# Nanobody design against a PadR-family transcriptional regulator

Target, a PadR-family transcriptional regulator: MQKKSDVPQGTLALMVLKTLQVLGEQHGYGIARRIEQISGEVLAVNHGTLYPVLLRLEQEGAIASEWGASENNRRARFYKLTRAGHRLLQEETLGWQQTAEIVGRFLNARAEDLA

Starting nanobody (numbered sequentially, not by an antibody scheme): QVQLVETGGGLVQAGGSLRLSCAASGSTISRLDMGWFRQAPGKEREFVATIGGDGGSTYYADSVKGRFTISRDNGKNMVYLQMHSLKPEDTAIYYCAAWGDPDDEEYGDEIYWGQGTQVTVSS

This is the structural model for those sequences.
Amino acid sequence: MQKKSDVPQGTLALMVLKTLQVLGEQHGYGIARRIEQISGEVLAVNHGTLYPVLLRLEQEGAIASEWGASENNRRARFYKLTRAGHRLLQEETLGWQQTAEIVGRFLNARAEDLA
Amino acid sequence: QVQLVETGGGLVQAGGSLRLSCAASGSTISRLDMGWFRQAPGKEREFVATIGGDGGSTYYADSVKGRFTISRDNGKNMVYLQMHSLKPEDTAIYYCAAWGDPDDEEYGDEIYWGQGTQVTVSS
């Protein structure tokens, strides 16, 4: 079995925002599990690493939370994307796409392009 | 079911150091993500540091980076917070936390908290 990778630095917040955009309101385990699933089980997302990101995003107003009942009738904290969170997601998505395009140009560059 | 007990708090002068300990019982914490939070009077409980169960990955609040170090000793079922260069702003009750695994009937999707230990930093 191949070893799972840690989430790349600075990307977990984007993945959280996108997960909530696509799936709606989720509790923390649901968010973590979905990120692992979308990555094809390549990324490992533990709750200790995820929770500080959720707190920061909530403090910044990008997500909101409330108490609710899980499927097993246990109290869980559910998160949803706010209006500001939708804007942040859009901005971060465009920035990432631009970065990927720029890096792609360098990775496809030939010696005559760089001389 | 995990139970958490914090020790090591106390009164210290600004610039001083303290080491907090969190002893876990009822279950091994070797596979659990663990953390430290704090709550000052009249404020919301805030994140301080976490350490992952899978390889010891750590994450810190910006306000404590470079001054605090979280660590764990799975053989002793312990988590530690080493605090240096303490400031009056670090005065709070410090809580140890563990994240329950929803696939384990005992844990669900909950954070388990200790009772807290007081840290007071005098100017």

All structures and binding effects described here were predicted by computer, not measured in a laboratory.

## Round 1

Changing the binder's Tyr59 to Lys (CDR2) and Pro102 to Trp (CDR3) left predicted binding about the same. Neither the start nor the variant could be placed reliably on the target, and the start remained the best design so far.

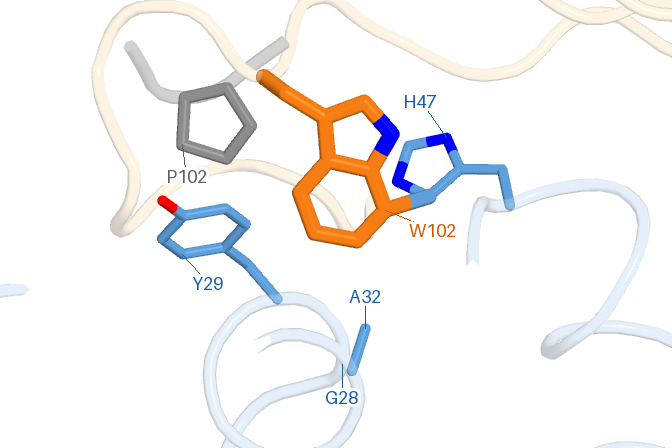
Pro102 to Trp near target Gly28, Tyr29, Ala32 and His47, with the old side chain gray, the new one orange and target residues blue. These views use one predicted model apiece and draw its polar contacts as dashes; the text follows the consensus of the predictions, so the two can differ.

## Round 2

With binder Asp33 to Leu (CDR1) and Thr50 to Trp (CDR2), the nanobody was predicted to bind more weakly. Both made polar positions hydrophobic, but no dependable binding geometry emerged to explain the loss.

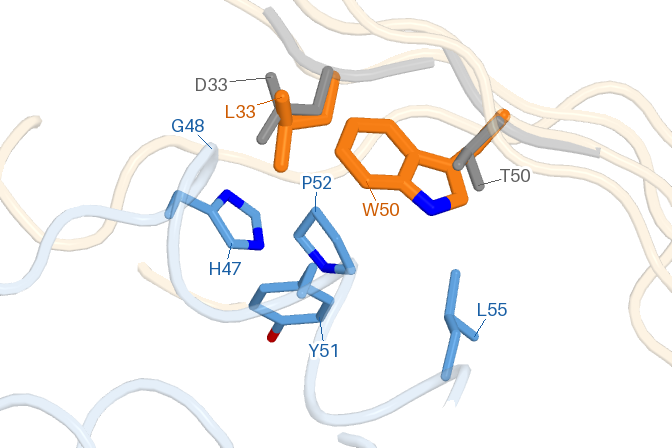
Thr50 to Trp and Asp33 to Leu, overlaid on the new pose, near target His47, Gly48 and Tyr51.

## Round 3

Binder Asp33 to Ser and Tyr59 to Arg were computed to be unfavorable together. They removed a negative charge and added a positive one, while the interface stayed undefined.

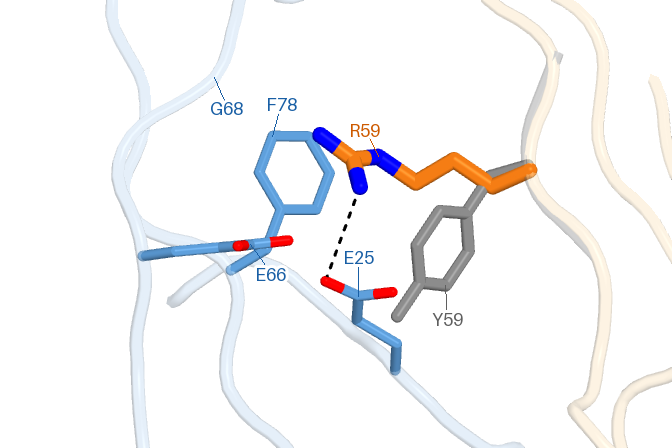
Tyr59 to Arg, overlaid on the new pose, near target Glu25, Glu66 and Phe78.

## Round 4

Binder Tyr59 to Phe, combined with Asp104 to Tyr and Ile111 to Thr in CDR3, was predicted to destabilize the complex. With placement uncertain, no individual change could be blamed.

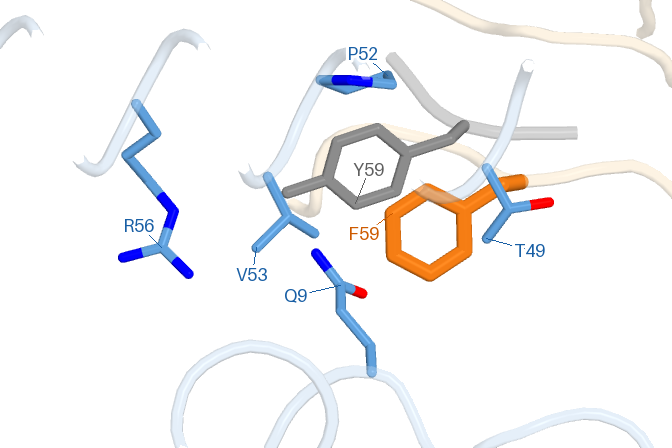
Tyr59 to Phe near target Gln9, Thr49 and Pro52.

## Round 5

Pairing binder Asp33 to Leu with Thr50 to Tyr gave weaker predicted binding. As in round 2, leucine and an aromatic ring at these positions yielded no settled orientation.

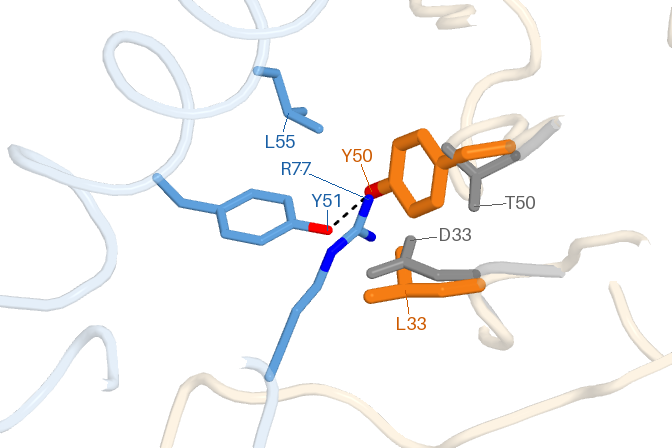
Thr50 to Tyr and Asp33 to Leu, overlaid on the new pose, near target Tyr51, Leu55 and Arg77.

## Round 6

Binder Thr50 to Val and Asp104 to Thr were computed to be unfavorable. Valine kept threonine's shape without its hydroxyl, and CDR3 lost a charge, but no trustworthy contacts showed which mattered.

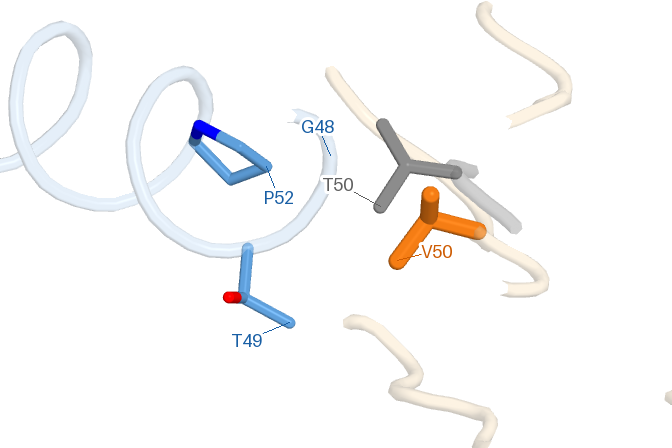
Thr50 to Val near target Gly48, Thr49 and Pro52.

## Round 7

A variant with binder Asp33 to His and Asp101 to Trp (CDR3) was predicted to bind more weakly. Exchanging these carboxylates for rings left the docking unresolved.

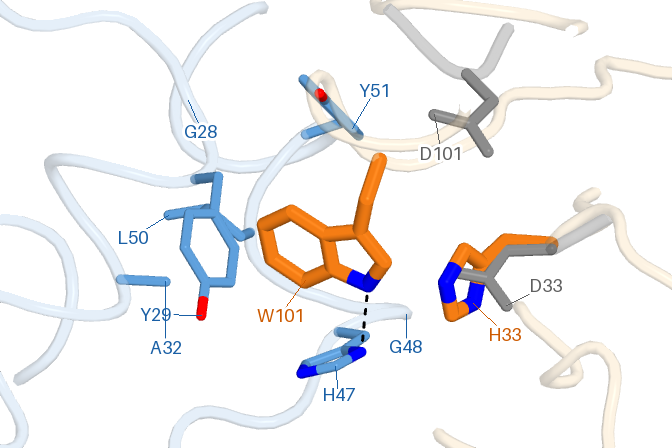
Asp101 to Trp and Asp33 to His, overlaid on the new pose, near target Tyr29, His47 and Tyr51.

## Round 8

In the binder's CDR3, Asp103 to Gly and Asp109 to Trp were predicted to destabilize the complex. The loop gained flexibility at one position and bulk at the other without finding a definite site.

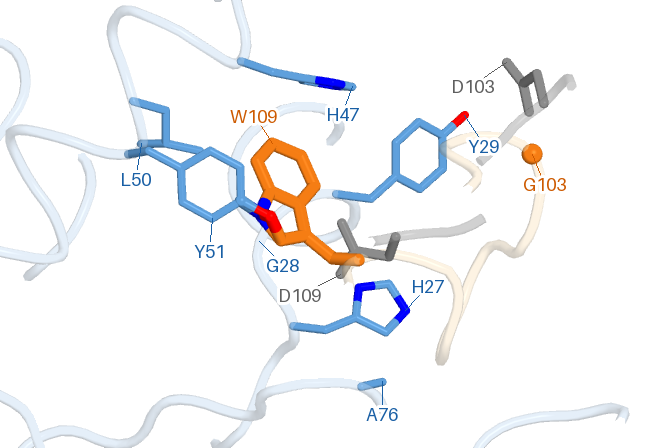
Asp109 to Trp and Asp103 to Gly near target His27, Tyr29 and Tyr51.

## Round 9

Binder Thr50 to Lys with Gly108 to Leu (CDR3) was computed to be unfavorable. Replacing glycine may have restricted the loop, although the model was too uncertain to tell.

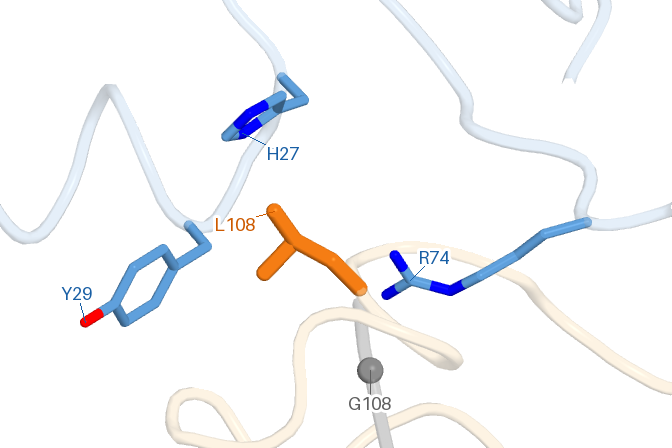
Gly108 to Leu near target His27, Tyr29 and Arg74.

## Round 10

Binder Asp54 to Leu (CDR2) and Glu105 to Trp (CDR3) led to weaker predicted binding. Trading acidic side chains for hydrophobic ones produced no credible interface, and the start remained the best design so far.

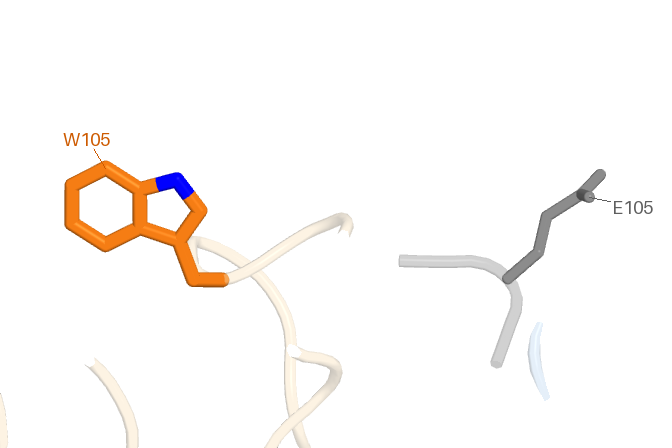
Glu105 to Trp, overlaid on the new pose, with no target residue close enough to draw.

## Round 11

With binder Thr28 to Ser (CDR1) and Pro102 to Phe, the nanobody was predicted to bind more tightly and became the best design so far. A well-defined complex appeared for the first time. Phe102 nestled against target Gly28, Tyr29, Ala32, Asn46, His47 and Leu50, a largely helical patch whose small, aromatic and aliphatic residues suit a flat hydrophobic ring.

Ser28 made no persistent contact, so Phe102 was the likelier cause, though it was not tested alone. Tryptophan had brought no gain in round 1, perhaps because of its size or the accompanying Lys59.

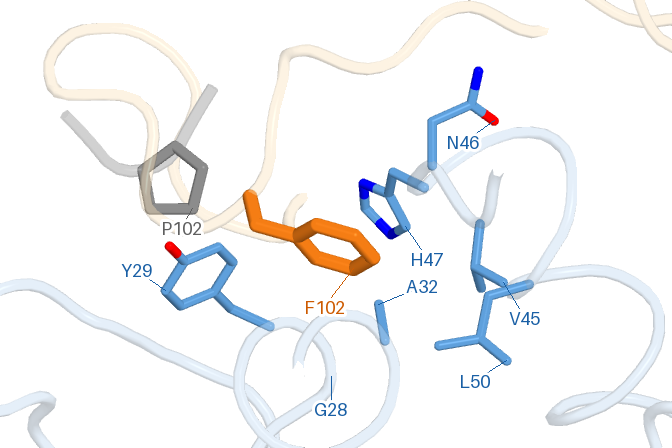
Pro102 to Phe, overlaid on the new pose, among target Gly28, Tyr29, Ala32, His47 and Leu50.

## Round 12

Binder Asp103 to Tyr and Asp109 to Tyr were predicted to destabilize the complex severely, and were not kept. Asp103 had hydrogen-bonded to target Ser70, while Asp109 had rested against target Trp67 and Ala76 and bonded to the backbone of Arg77. The variant could no longer be placed reliably, suggesting that the target's strands did not accommodate bulky rings in place of both compact acceptors.

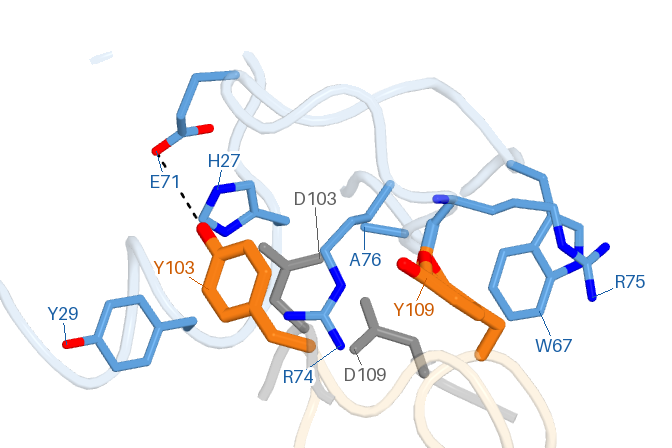
Asp109 to Tyr and Asp103 to Tyr near target Tyr29, Trp67, Arg74 and Ala76.

## Round 13

Binder Asp33 to Asn with Glu110 to Lys (CDR3) was computed to be strongly unfavorable and was discarded. Asp33 had touched target Gly48 and hydrogen-bonded to its backbone. Glu110 had lain against target Trp67 and formed a salt bridge with Arg75. The defined pose vanished, plausibly because lysine brought a positive charge beside that arginine, although the changes were not separated here.

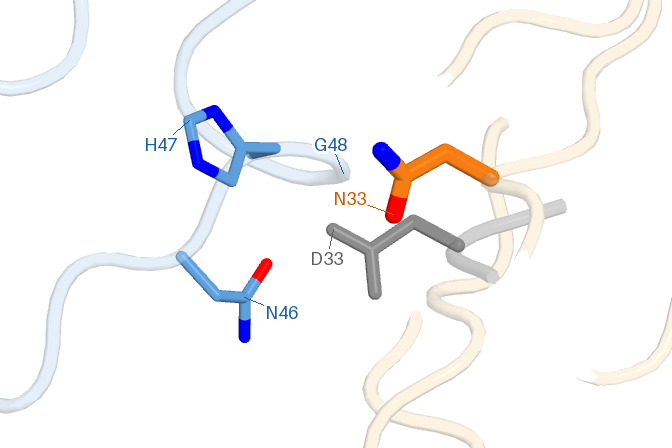
Asp33 to Asn near target Asn46, His47 and Gly48.

## Round 14

Predicted binding was much weaker after Trp99 to Asp and Glu105 to Asp in the binder's CDR3, so neither was retained. Trp99 had covered target His47 and Gly48 and hydrogen-bonded to the His47 backbone, while Glu105 had made a salt bridge and a backbone hydrogen bond with target Arg74. Aspartate lacks both tryptophan's broad surface and glutamate's reach, so either change could have caused the loss of a dependable pose.

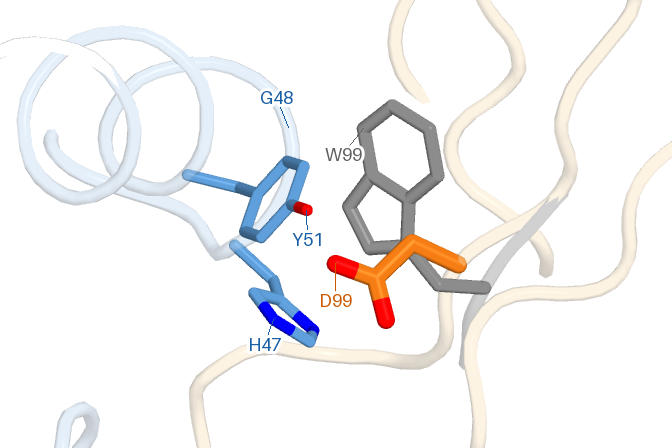
Trp99 to Asp, overlaid on the earlier design's pose, near target His47, Gly48 and Tyr51.

## Round 15

Binder Gly52 to Val (CDR2), Tyr59 to His and Ile111 to Ala were together predicted to stabilize the complex, giving a new best design so far. Val52 grazed target Asn46 and Thr49, where glycine had made no lasting contact. His59 gave up tyrosine's contact and hydrogen bond with target Gln9 and lay against Asp6 and Thr49. Ala111 lost isoleucine's contact with target Tyr51.

Elsewhere, binder Asp33, Thr50 and Ser57 gained hydrogen bonds to target His47, Gly48 and Asp6, respectively, while binder Asp109 and Glu110 lost interactions with the strands. A closer fit of CDR1 and CDR2 may have outweighed those losses, but no single change could be credited.

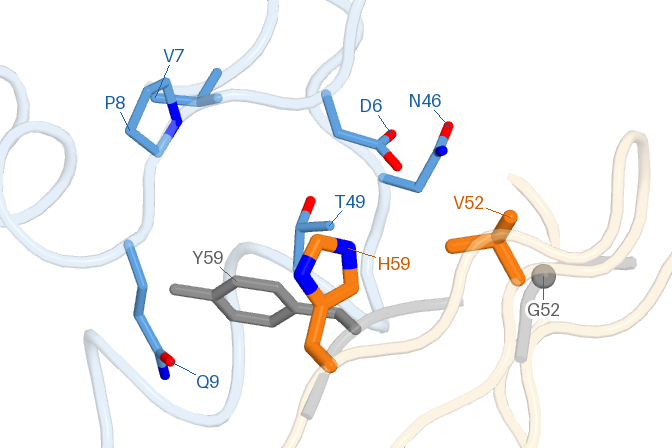
Tyr59 to His and Gly52 to Val near target Asp6, Gln9, Asn46 and Thr49.

## Round 16

Binder Asp33 to Asn, made alone, was computed to be favorable and was carried forward. Asparagine stayed against target Gly48 but lost aspartate's hydrogen bonds to the His47 and Gly48 backbone. Binder Thr50 and Ser57 also lost their recent bonds. In exchange, binder Phe37 reached target Pro52, binder Lys65 bonded to target Gln9, and binder Trp99 bonded to the His47 backbone.

A neutral amide may have been easier to bury here than a carboxylate. The result also pointed to Lys110 as the liability in round 13, although the surrounding sequence differed.

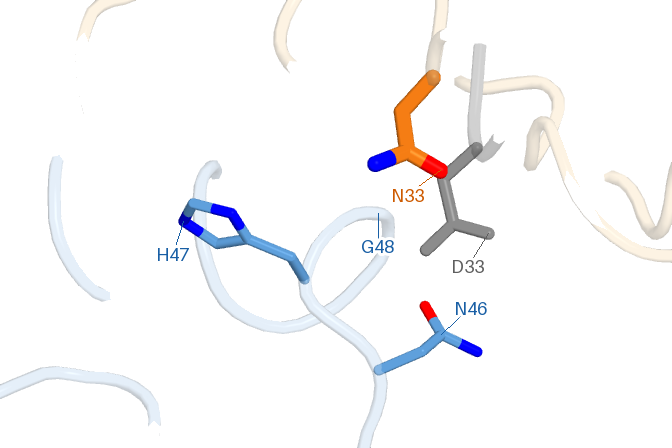
Asp33 to Asn beside target Asn46, His47 and Gly48.

## Round 17

With binder Gly55 to Asp (CDR2) and Asp103 to Leu, the nanobody was predicted to bind more tightly and became the best design so far. Position 55 had no stable target contact before or after. Asp103 had hydrogen-bonded to target Ser70 and Asn72 and formed a salt bridge with Arg74. Leu103 instead fitted against target His27, Tyr29, Ser70 and Ala76, keeping the backbone hydrogen bond to Arg74. Binder Glu110 also gained contact with target Arg75.

Nonpolar packing beside the target's rings probably repaid the lost polar bonds, though Leu103 was not tested alone. Tyrosine may have been too large here in round 12, or Tyr109 may have caused that loss.

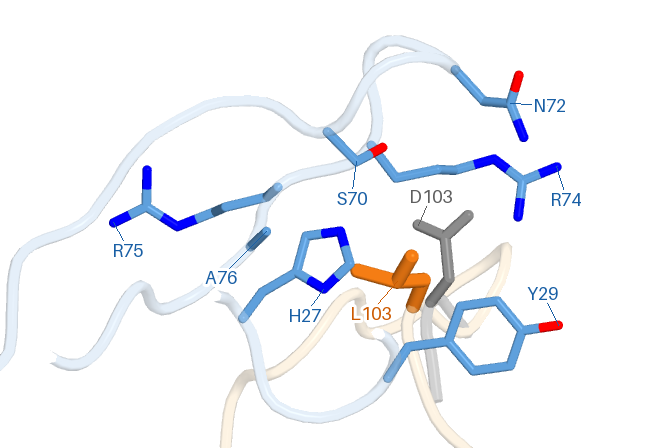
Asp103 to Leu among target His27, Tyr29, Ser70, Arg74 and Ala76.

## Round 18

Binder Phe102 to Gly and Glu105 to Asp were predicted to destabilize the complex greatly, and were dropped. Gly102 only brushed target Tyr29 and His47, vacating the patch the ring had filled. Asp105 lost glutamate's salt bridge with target Arg74. Binder Leu103 also slipped from target Ser70, Arg74 and Ala76, and a new hydrogen bond from binder Asp109 to target His47 did not compensate. The loop appeared to have lost its anchoring, though the share due to each change was unresolved.

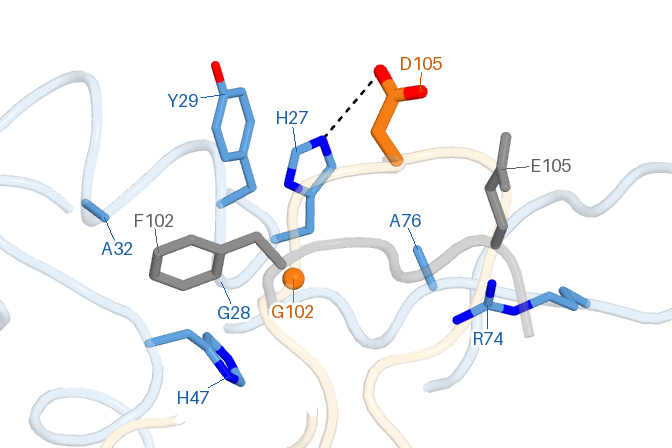
Phe102 to Gly and Glu105 to Asp near target Tyr29, Ala32, His47 and Arg74.

## The final design and what the predictions favored

The best design overall came from round 17. It carried Ser28, Asn33, Val52, Asp55, His59, Phe102, Leu103 and Ala111, and was predicted to bind far more tightly than the start, through a well-defined interface.

Final sequence: QVQLVETGGGLVQAGGSLRLSCAASGSSISRLNMGWFRQAPGKEREFVATIVGDDGSTHYADSVKGRFTISRDNGKNMVYLQMHSLKPEDTAIYYCAAWGDFLDEEYGDEAYWGQGTQVTVSS

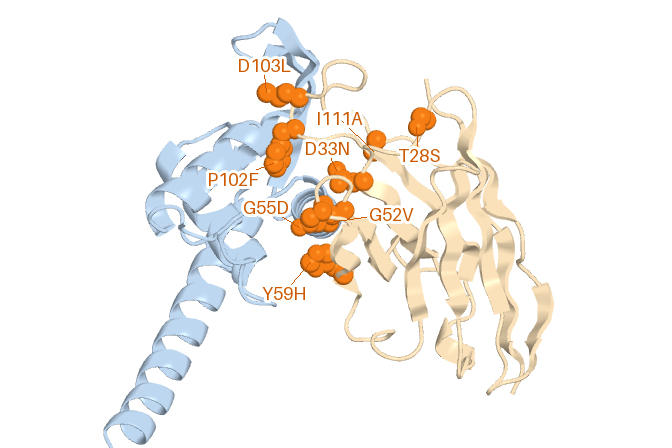
The final complex, with the target pale blue, the binder pale orange and side chains that differ from the start as orange spheres.

The predictions favored a hydrophobic core in the binder's CDR3: Phe102 in the patch around target Tyr29 and Leu50, Leu103 between target Tyr29 and Ala76, and Trp99 across target His47, Gly48, Tyr51 and Pro52. Acidic binder residues suited the target's arginine-rich strands. In the final model, Glu105 paired with Arg74, Glu110 with Arg75, and Asp109 with the Arg77 backbone.

Around target Asn46, Gly48 and Thr49, the predictions favored modest, neutral binder side chains: Asn33, Val52 and His59. The framework completed the interface, with binder Phe37, Phe47 and Trp113 covering target Tyr51, Pro52 and Leu55, and binder Asp62 and Lys65 hydrogen-bonding to target Gln9.

Changes to avoid in the binder, each seen only in combination, were removing the rings at 99 or 102, shortening Glu105, reversing the charge at 110, placing aromatic bulk at 109 and replacing Thr50.